# Designing a minibinder for a DnaJ domain-containing protein from Artemisia annua

Target sequence: MSGFIDHYSFLGLPSSEKGFKVSKEELTKAYRSKALELHPDKSLDDPNAVEDFQQLQESYKILKNKQTREAFHKELMFVLRTFPTTGILYSYE

Starting binder: MSAAERALRRAARIGARRAVRWYGVRAETSRIRVAPDQLVLQLSRGTFIEVYLYPWPDGTATAYVLLNQNGERRLVPSERVRVR

Structure prediction before any mutation:
């Protein structure tokens, strides 16, 4: 199974902290806009275009369903709380 | 180099490419700081890739990748990796 992904960010939407406010209409509009941008026919020079488009479709499927959307939000908040940014990670001489 | 460090660096490279592709991030510098289960890659002033390994009992880990832009953090697509 692939690793965790921020499905809102993949659709070009705010992260999960603001994603709770995204309506079903906004979600559908973001999906359609991103689908036009990522369509394989428009990205013929990008070897990842098909995989990116498939990931976009999966992210939309997860977010449009209430149950999977709620499960995703719980995992996202776990990640953000588990790995707070620390000064050691920005220790820059 | 350990398997964990190799996994961190790989996840950071993939995450940086995706940040450029999906969020329009510019990669102006490539400064890296590595710790046993964490990595920070600076892409430009105020823009970082953060990578964290969360280990599982079967010898794999999830590499969580975050794009940090001036303190705002977004997850970048990541993957499960072998770390033993």
């Amino acid at each position: 199974m692939s690793g965790f992904i921020d499905h809102y960010s993949f659709l070009g939407l705010p992260s999960s902290e603001k994603g709770f406010k995204v309506s079903k209409e906004e979600l559908t509009k973001a999906y359609r806009s991103k689908a036009l941008e990522l369509h394989p026919d428009k990205s013929l020079d990008d070897p990842n275009a098909v995989e990116d488009f498939q990931q976009l479709q999966e992210s939309y499927k997860i977010l449009k369903n209430k149950q999977t959307r709620e499960a995703f939000h719980k995992e996202l908040m776990f990640v953000l709380r588990t790995f707070p940014t620390t000064g050691i990670l920005y220790s820059y001489e | 180099m350990s398997a964990a460090e190799r996994a961190l660096r790989r996840a950071a490279r993939i995450g940086a490419r995706r940040a450029v592709r999906w969020y329009g991030v510019r990669a102006e510098t490539s400064r890296i700081r590595v710790a046993p289960d964490q990595l920070v890659l600076q892409l430009s002033r105020g823009t970082f890739i953060e990578v964290y390994l969360y280990p599982w009992p079967d010898g794999t880990a999830t590499a969580y990748v975050l794009l940090n832009q001036n303190g705002e953090r977004r997850l970048v697509p990541s993957e499960r990796v072998r770390v033993r």

Every structure and binding outcome described here is a computational prediction, not a measurement.

## L to M at position 75, S to F at position 78

Problem: The template, meaning the best design so far, begins as the starting binder. What do these replacements in its fifth strand do?

Solution: Predicted affinity is lower. Binder L75 rests against target F4, D6 and L76, while S78 hydrogen-bonds to the target backbone at G3 and F4. The mutant cannot be placed reliably. A bulky ring may crowd that close backbone pairing.

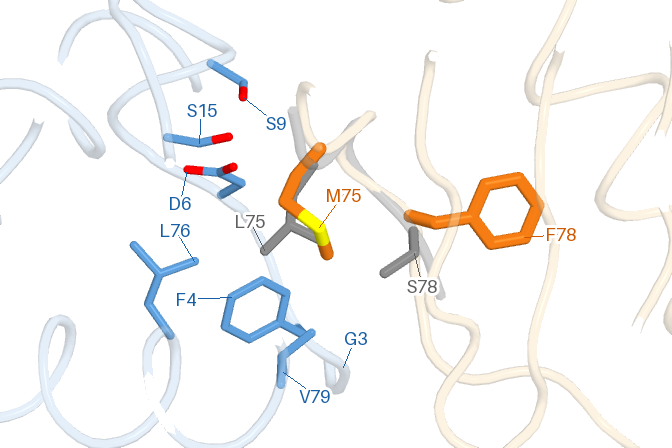
L to M at position 75 and S to F at position 78 near target G3, F4, D6 and L76, with old side chains gray, new ones orange and target residues blue. Here and below, any dashes link polar atoms that lie close in one sampled model; only those that persist from model to model count as bonds in the text.

## R to L at position 73, R to S at position 80

Problem: What follows from removing two positive charges from the binder's fifth strand?

Solution: Computed binding goes down, and the pose becomes uncertain. Binder R73 hydrogen-bonds to target T85 and the F83 backbone and lies against P84, whereas R80 only grazes target M1. Leucine's side chain cannot make those bonds, though either replacement could be responsible.

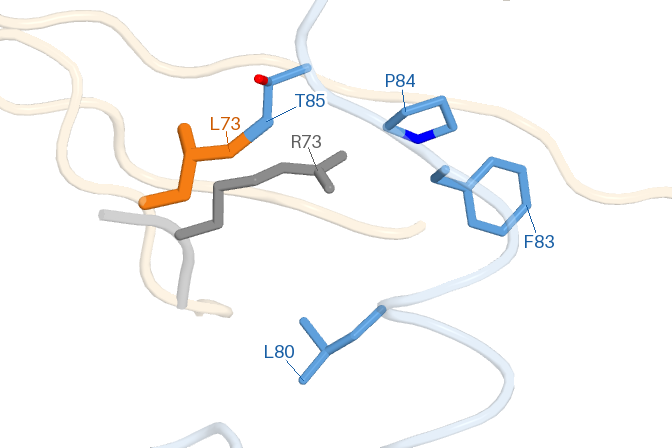
R to L at position 73, beside target F83, P84 and T85.

## Q to Y at position 38, L to G at position 75

Problem: How does the binder fare with a ring added to strand 2 and a side chain removed from strand 5?

Solution: Predicted affinity is about the same, so the template stays. Binder position 38 shifts from target L89 to T86. G75 gives up leucine's packing but hydrogen-bonds through its backbone to target D6, while binder S78 loses its backbone pairing with F4. Gains may offset losses.

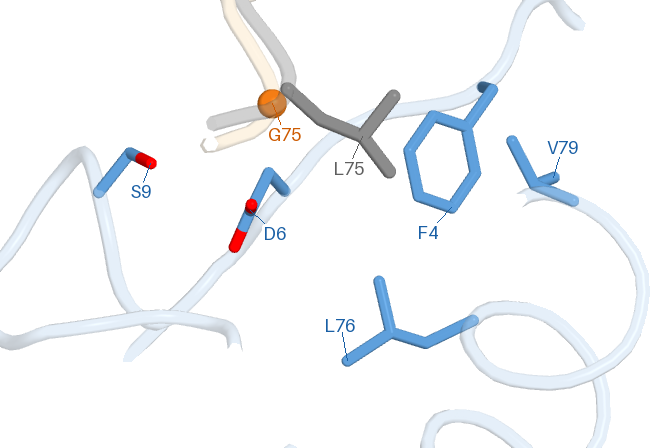
L to G at position 75, near target F4, D6 and L76.

## F to K at position 48, Y to V at position 64

Problem: Can the binder spare these rings in strands 3 and 4?

Solution: The mutant is expected to be a weaker binder. In the template, F48 meets target Y90, and Y64 covers target F4, V79 and F83. No dependable pose emerges without them. Charged lysine and short valine probably cover these nonpolar surfaces poorly.

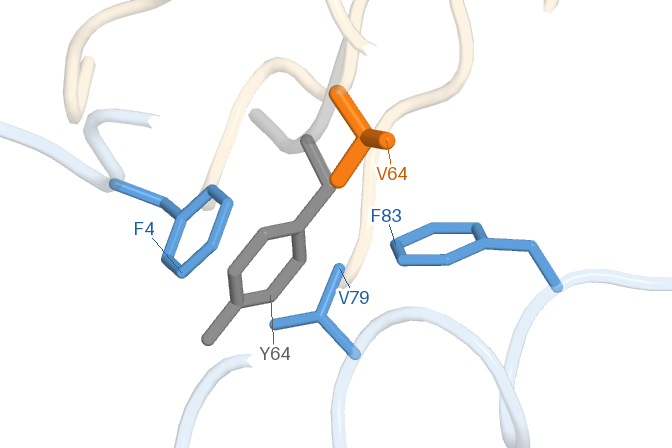
Y to V at position 64, facing target F4, V79 and F83.

## D to G at position 37, W to F at position 56

Problem: What happens with glycine in a binder loop and a smaller ring in strand 3?

Solution: Computed binding goes up, and this mutant becomes the template. Neither position contacts the target consistently, before or after. Elsewhere, binder R33 gains a hydrogen bond to target S91, and binder L75 pairs backbones with target D6. The effect appears indirect.

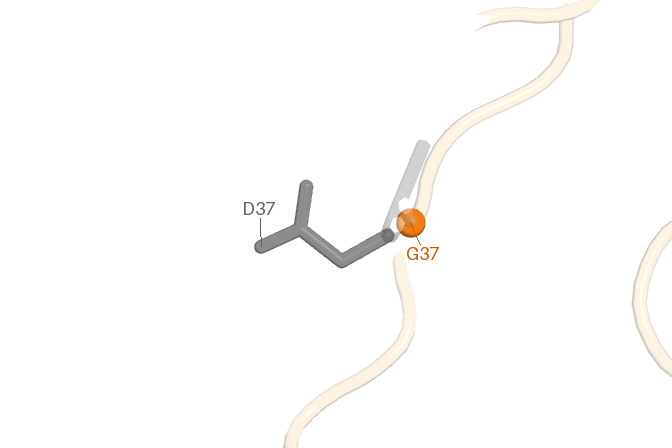
D to G at position 37, with no target residue close enough to draw.

## R to N at position 21, R to K at position 73

Problem: Can shorter polar residues stand in for arginines in the binder's helix and fifth strand?

Solution: The predicted loss is large, with no trustworthy pose. Binder R21 forms salt bridges with target D46 and D52, which neutral asparagine cannot reproduce. K73 keeps the charge but may miss arginine's hydrogen bonds to target F83 and T85.

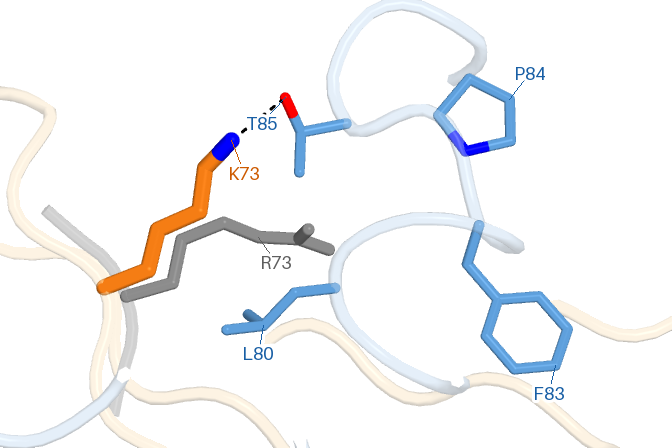
R to K at position 73, near target F83, P84 and T85.

## Y to E at position 23, R to I at position 31

Problem: How do an acid in the binder's helix and a branched residue in strand 1 affect it?

Solution: Predicted affinity falls. Binder Y23 lies against target S9 and hydrogen-bonds to the S9 and F10 backbone; E23 meets I5 instead. I31 loses a faint contact with target Y92, and binder S78 releases target F4 for E75. The interface seems to shift unfavorably.

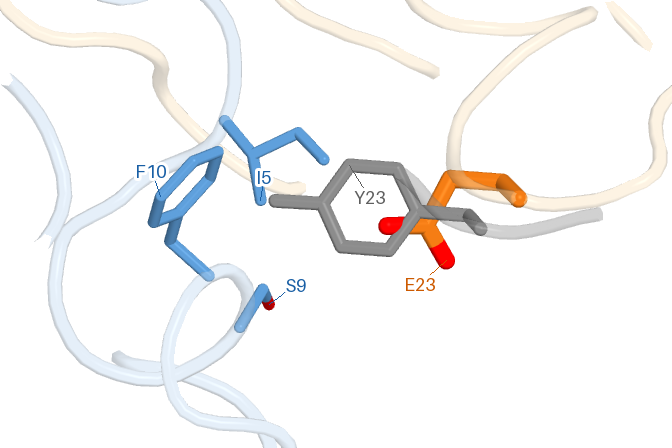
Y to E at position 23, beside target I5, S9 and F10.

## N to D at position 70, P to H at position 77

Problem: What comes of an acid in a binder loop and histidine in strand 5?

Solution: A large predicted gain makes this the new template. Position 70 has no stable target contact either way, and H77 only brushes target F4 and I5, where proline packed against I5. Binder W22 gains contact with target I5 and a hydrogen bond to D52, and binder R21 reaches N48, although S78 loses backbone pairing with F4. The helix may sit better, but neither replacement can take sole credit.

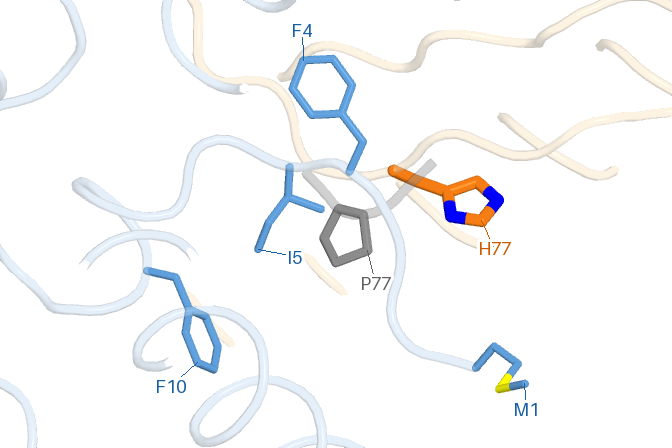
P to H at position 77, near target F4 and I5.

## Q to L at position 42, L to Y at position 53

Problem: Do these replacements in binder strands 2 and 3 matter?

Solution: Computed binding barely moves, and the template is kept. L42 drops glutamine's contact with target Y92, while position 53 skims target F83 as either residue. Binder E50 gains a hydrogen bond to target T85 as contacts with P84, T86 and I88 disappear, suggesting an adaptable edge.

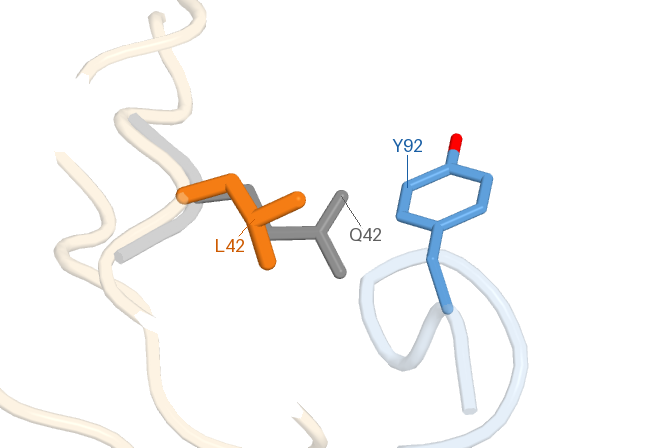
Q to L at position 42, near target Y92.

## A to V at position 35, R to Y at position 73

Problem: How does the binder respond to valine in strand 1 and tyrosine in strand 5?

Solution: This mutant is expected to be a stronger binder and becomes the template. V35 keeps alanine's contact with target I88. Y73 gives up arginine's hydrogen bonds but stays against target P84, which binder L66 now joins. Some contacts from binder strand 2 vanish. Aromatic rings stack well on proline, perhaps supplying what leucine and lysine could not, though V35 may contribute too.

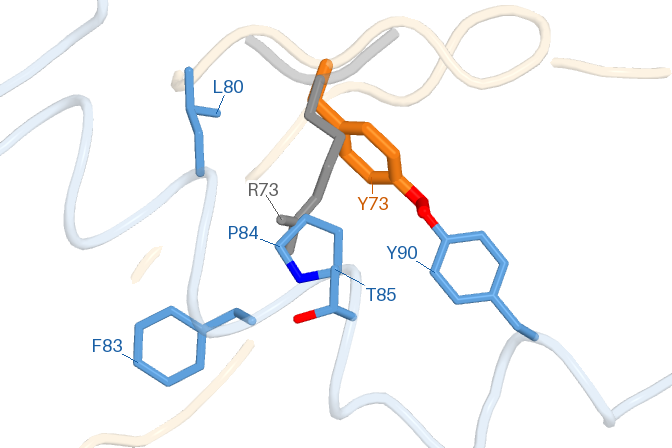
R to Y at position 73, beside target F83, P84 and T85.

## Q to I at position 38, Y to F at position 64

Problem: What is the effect of removing polar groups from binder strands 2 and 4?

Solution: Predicted affinity is essentially unchanged, leaving the template in place. Binder position 38 remains marginal, near target I88. F64 covers target F4, V79 and F83 just as tyrosine does. Together with the earlier valine mutant, this suggests that the ring matters more than its hydroxyl.

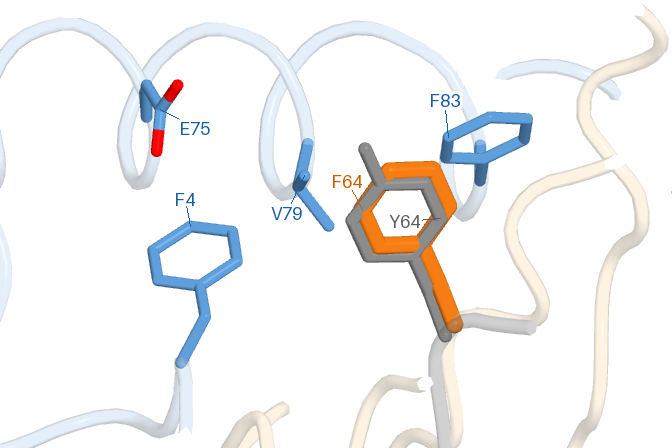
Y to F at position 64, facing target F4, V79 and F83.

## Y to P at position 52, S to L at position 78

Problem: How does the binder take proline in strand 3 and leucine in strand 5?

Solution: Computed binding drops sharply. P52 still touches target F83, but proline lacks the backbone NH used in strand pairing and may distort the sheet. L78 trades serine's hydrogen bond to the target F4 backbone for packing. Binder R21, Y64 and L66 also lose packing, consistent with a wider disturbance.

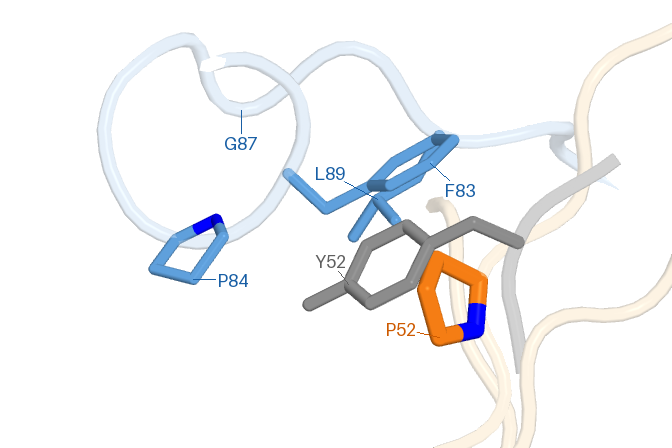
Y to P at position 52, near target F83 and P84.

## R to Y at position 21, R to V at position 31

Problem: What happens when these arginines in the binder's helix and first strand become neutral?

Solution: Predicted affinity is much lower. Binder R21 lies against target N48 and forms a salt bridge with D52; Y21 merely grazes N48. Position 31 has no lasting contact either way. As with asparagine at 21, losing the charge is a plausible cause.

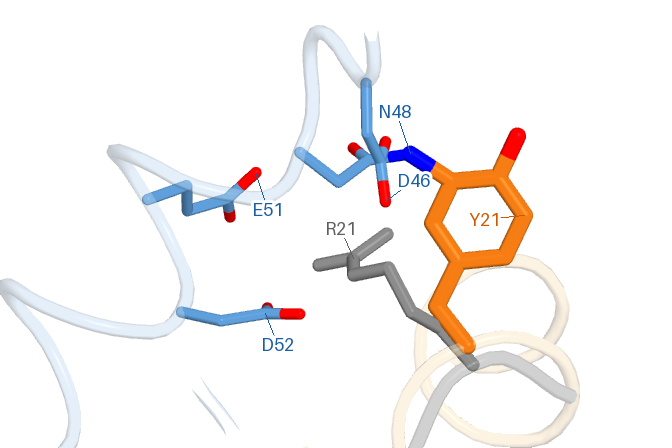
R to Y at position 21, near target N48, E51 and D52.

## W to F at position 22, L to P at position 66

Problem: What do a smaller ring in the binder's helix and proline in strand 4 bring?

Solution: They bring a large predicted loss and an unresolved pose. Binder W22 nestles among target I5, F10, D52 and Q55 and hydrogen-bonds to D52. Phenylalanine offers less surface and no side-chain donor. Replacing L66, which touches target P84, with proline may also disrupt the strand.

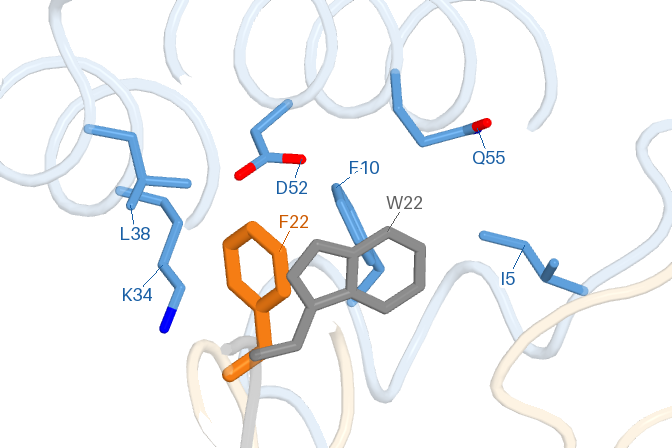
W to F at position 22, among target I5, F10, D52 and Q55.

## Y to H at position 23, H to L at position 77

Problem: How do these replacements in the binder's helix and fifth strand compare with the template?

Solution: The mutant is expected to be a much weaker binder. H23 keeps contact with target S9 but loses tyrosine's packing and hydrogen bond at F10. L77, like histidine, only skims target F4 and I5, and binder V35 leaves I88. Like glutamate, histidine at 23 may lack the reach needed.

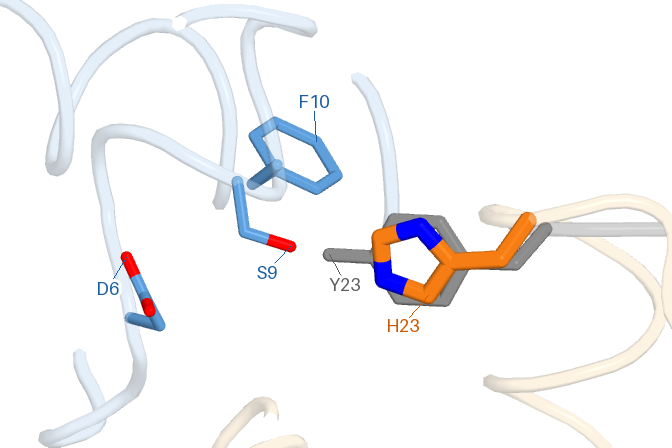
Y to H at position 23, beside target S9 and F10.

## R to F at position 18, R to I at position 31

Problem: How does the binder fare with nonpolar residues at these helix and strand 1 sites?

Solution: Computed binding goes down steeply. Binder R18 forms a salt bridge with target E51, which F18 hardly touches. Binder R21 picks up E51, but W22 loses packing against D52. Position 31 stays out of steady contact. The acidic patch probably favors having both helix arginines.

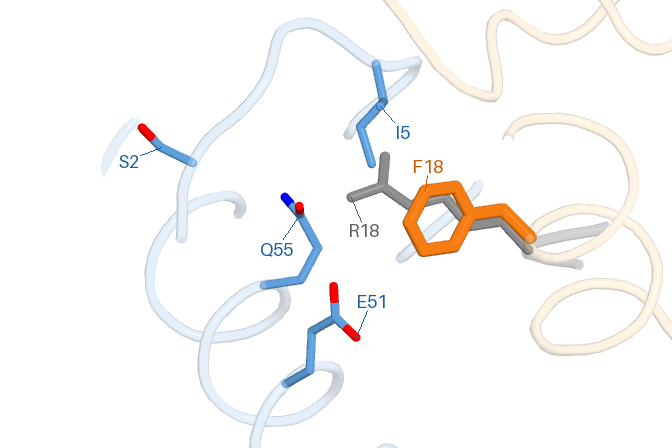
R to F at position 18, near target E51 and Q55.

## Q to I at position 38, H to M at position 77

Problem: What results from these nonpolar replacements in binder strands 2 and 5?

Solution: Predicted affinity is lower. Binder I38, unlike the loosely touching glutamine, settles against target Y90, and binder V35 moves there from I88. M77 stays as peripheral to target F4 and I5 as histidine. Since I38 was tolerated alongside F64, M77 is the likelier cause, though its contacts do not explain why.

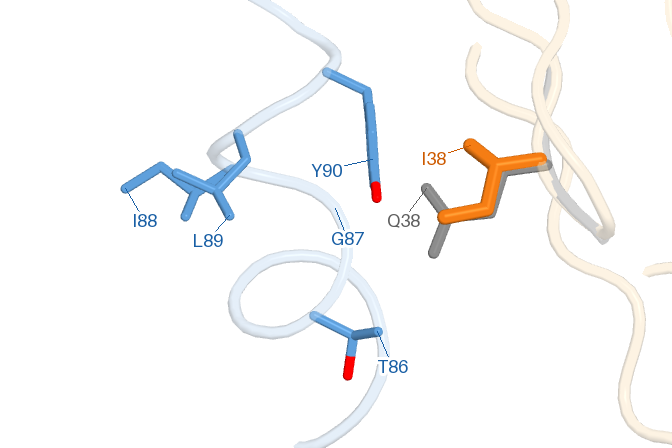
Q to I at position 38, near target I88, L89 and Y90.

## R to L at position 31, L to R at position 75

Problem: What happens when arginine and leucine trade places between binder strands 1 and 5?

Solution: The result is a large predicted loss, with no reliable placement. Binder R31 has no regular target contact, but L75 sits among target F4, I5 and L76 and pairs backbones with D6. Glycine was tolerated here earlier, so an intruding long, charged side chain may matter more than losing leucine. Every mutant at position 31 also has lower predicted affinity, always with a second replacement, so R31 may help indirectly.

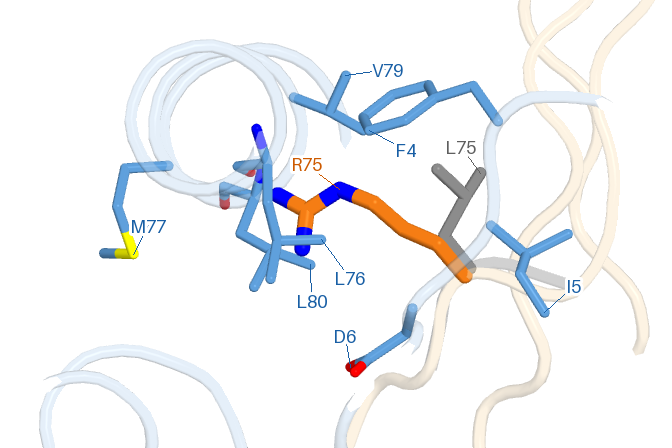
L to R at position 75, overlaid on the template's pose near target F4, I5, D6 and L76.

## The final design and what the target wants

The best design carries V35, G37, F56, D70, Y73 and H77. Its interface is modelled with confidence, and its predicted affinity is far higher than the starting binder's.

Final sequence: MSAAERALRRAARIGARRAVRWYGVRAETSRIRVVPGQLVLQLSRGTFIEVYLYPFPDGTATAYVLLNQDGEYRLVHSERVRVR

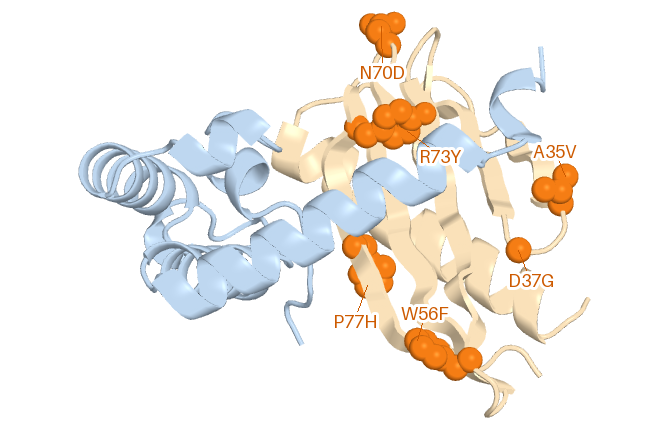
The final complex, with the target pale blue, the binder pale orange and side chains that differ from the start as orange spheres.

On the binder's helix, the predictions favor arginines at 18 and 21 facing target E51 and D52, tryptophan at 22 between I5, F10 and D52, and tyrosine at 23 reaching S9 and F10.

On the sheet, they favor nonpolar coverage: tyrosine or phenylalanine at 64 over target F4, V79 and F83, tyrosines at 52 and 54 beside F83, L66 and Y73 against P84, and V35 against I88. Strand 5 does well with L75 pairing with target D6, a small polar S78 bonding to the F4 backbone, and histidine at 77. Binder positions 38, 42 and 53 appear more forgiving.

The predictions disfavor neutralizing the interface arginines of the helix, shrinking its aromatics, putting proline at 52 or 66, adding bulk at 78 or charge at 75, and making 31 nonpolar. Because the replacements come in pairs, each single-position preference remains an inference.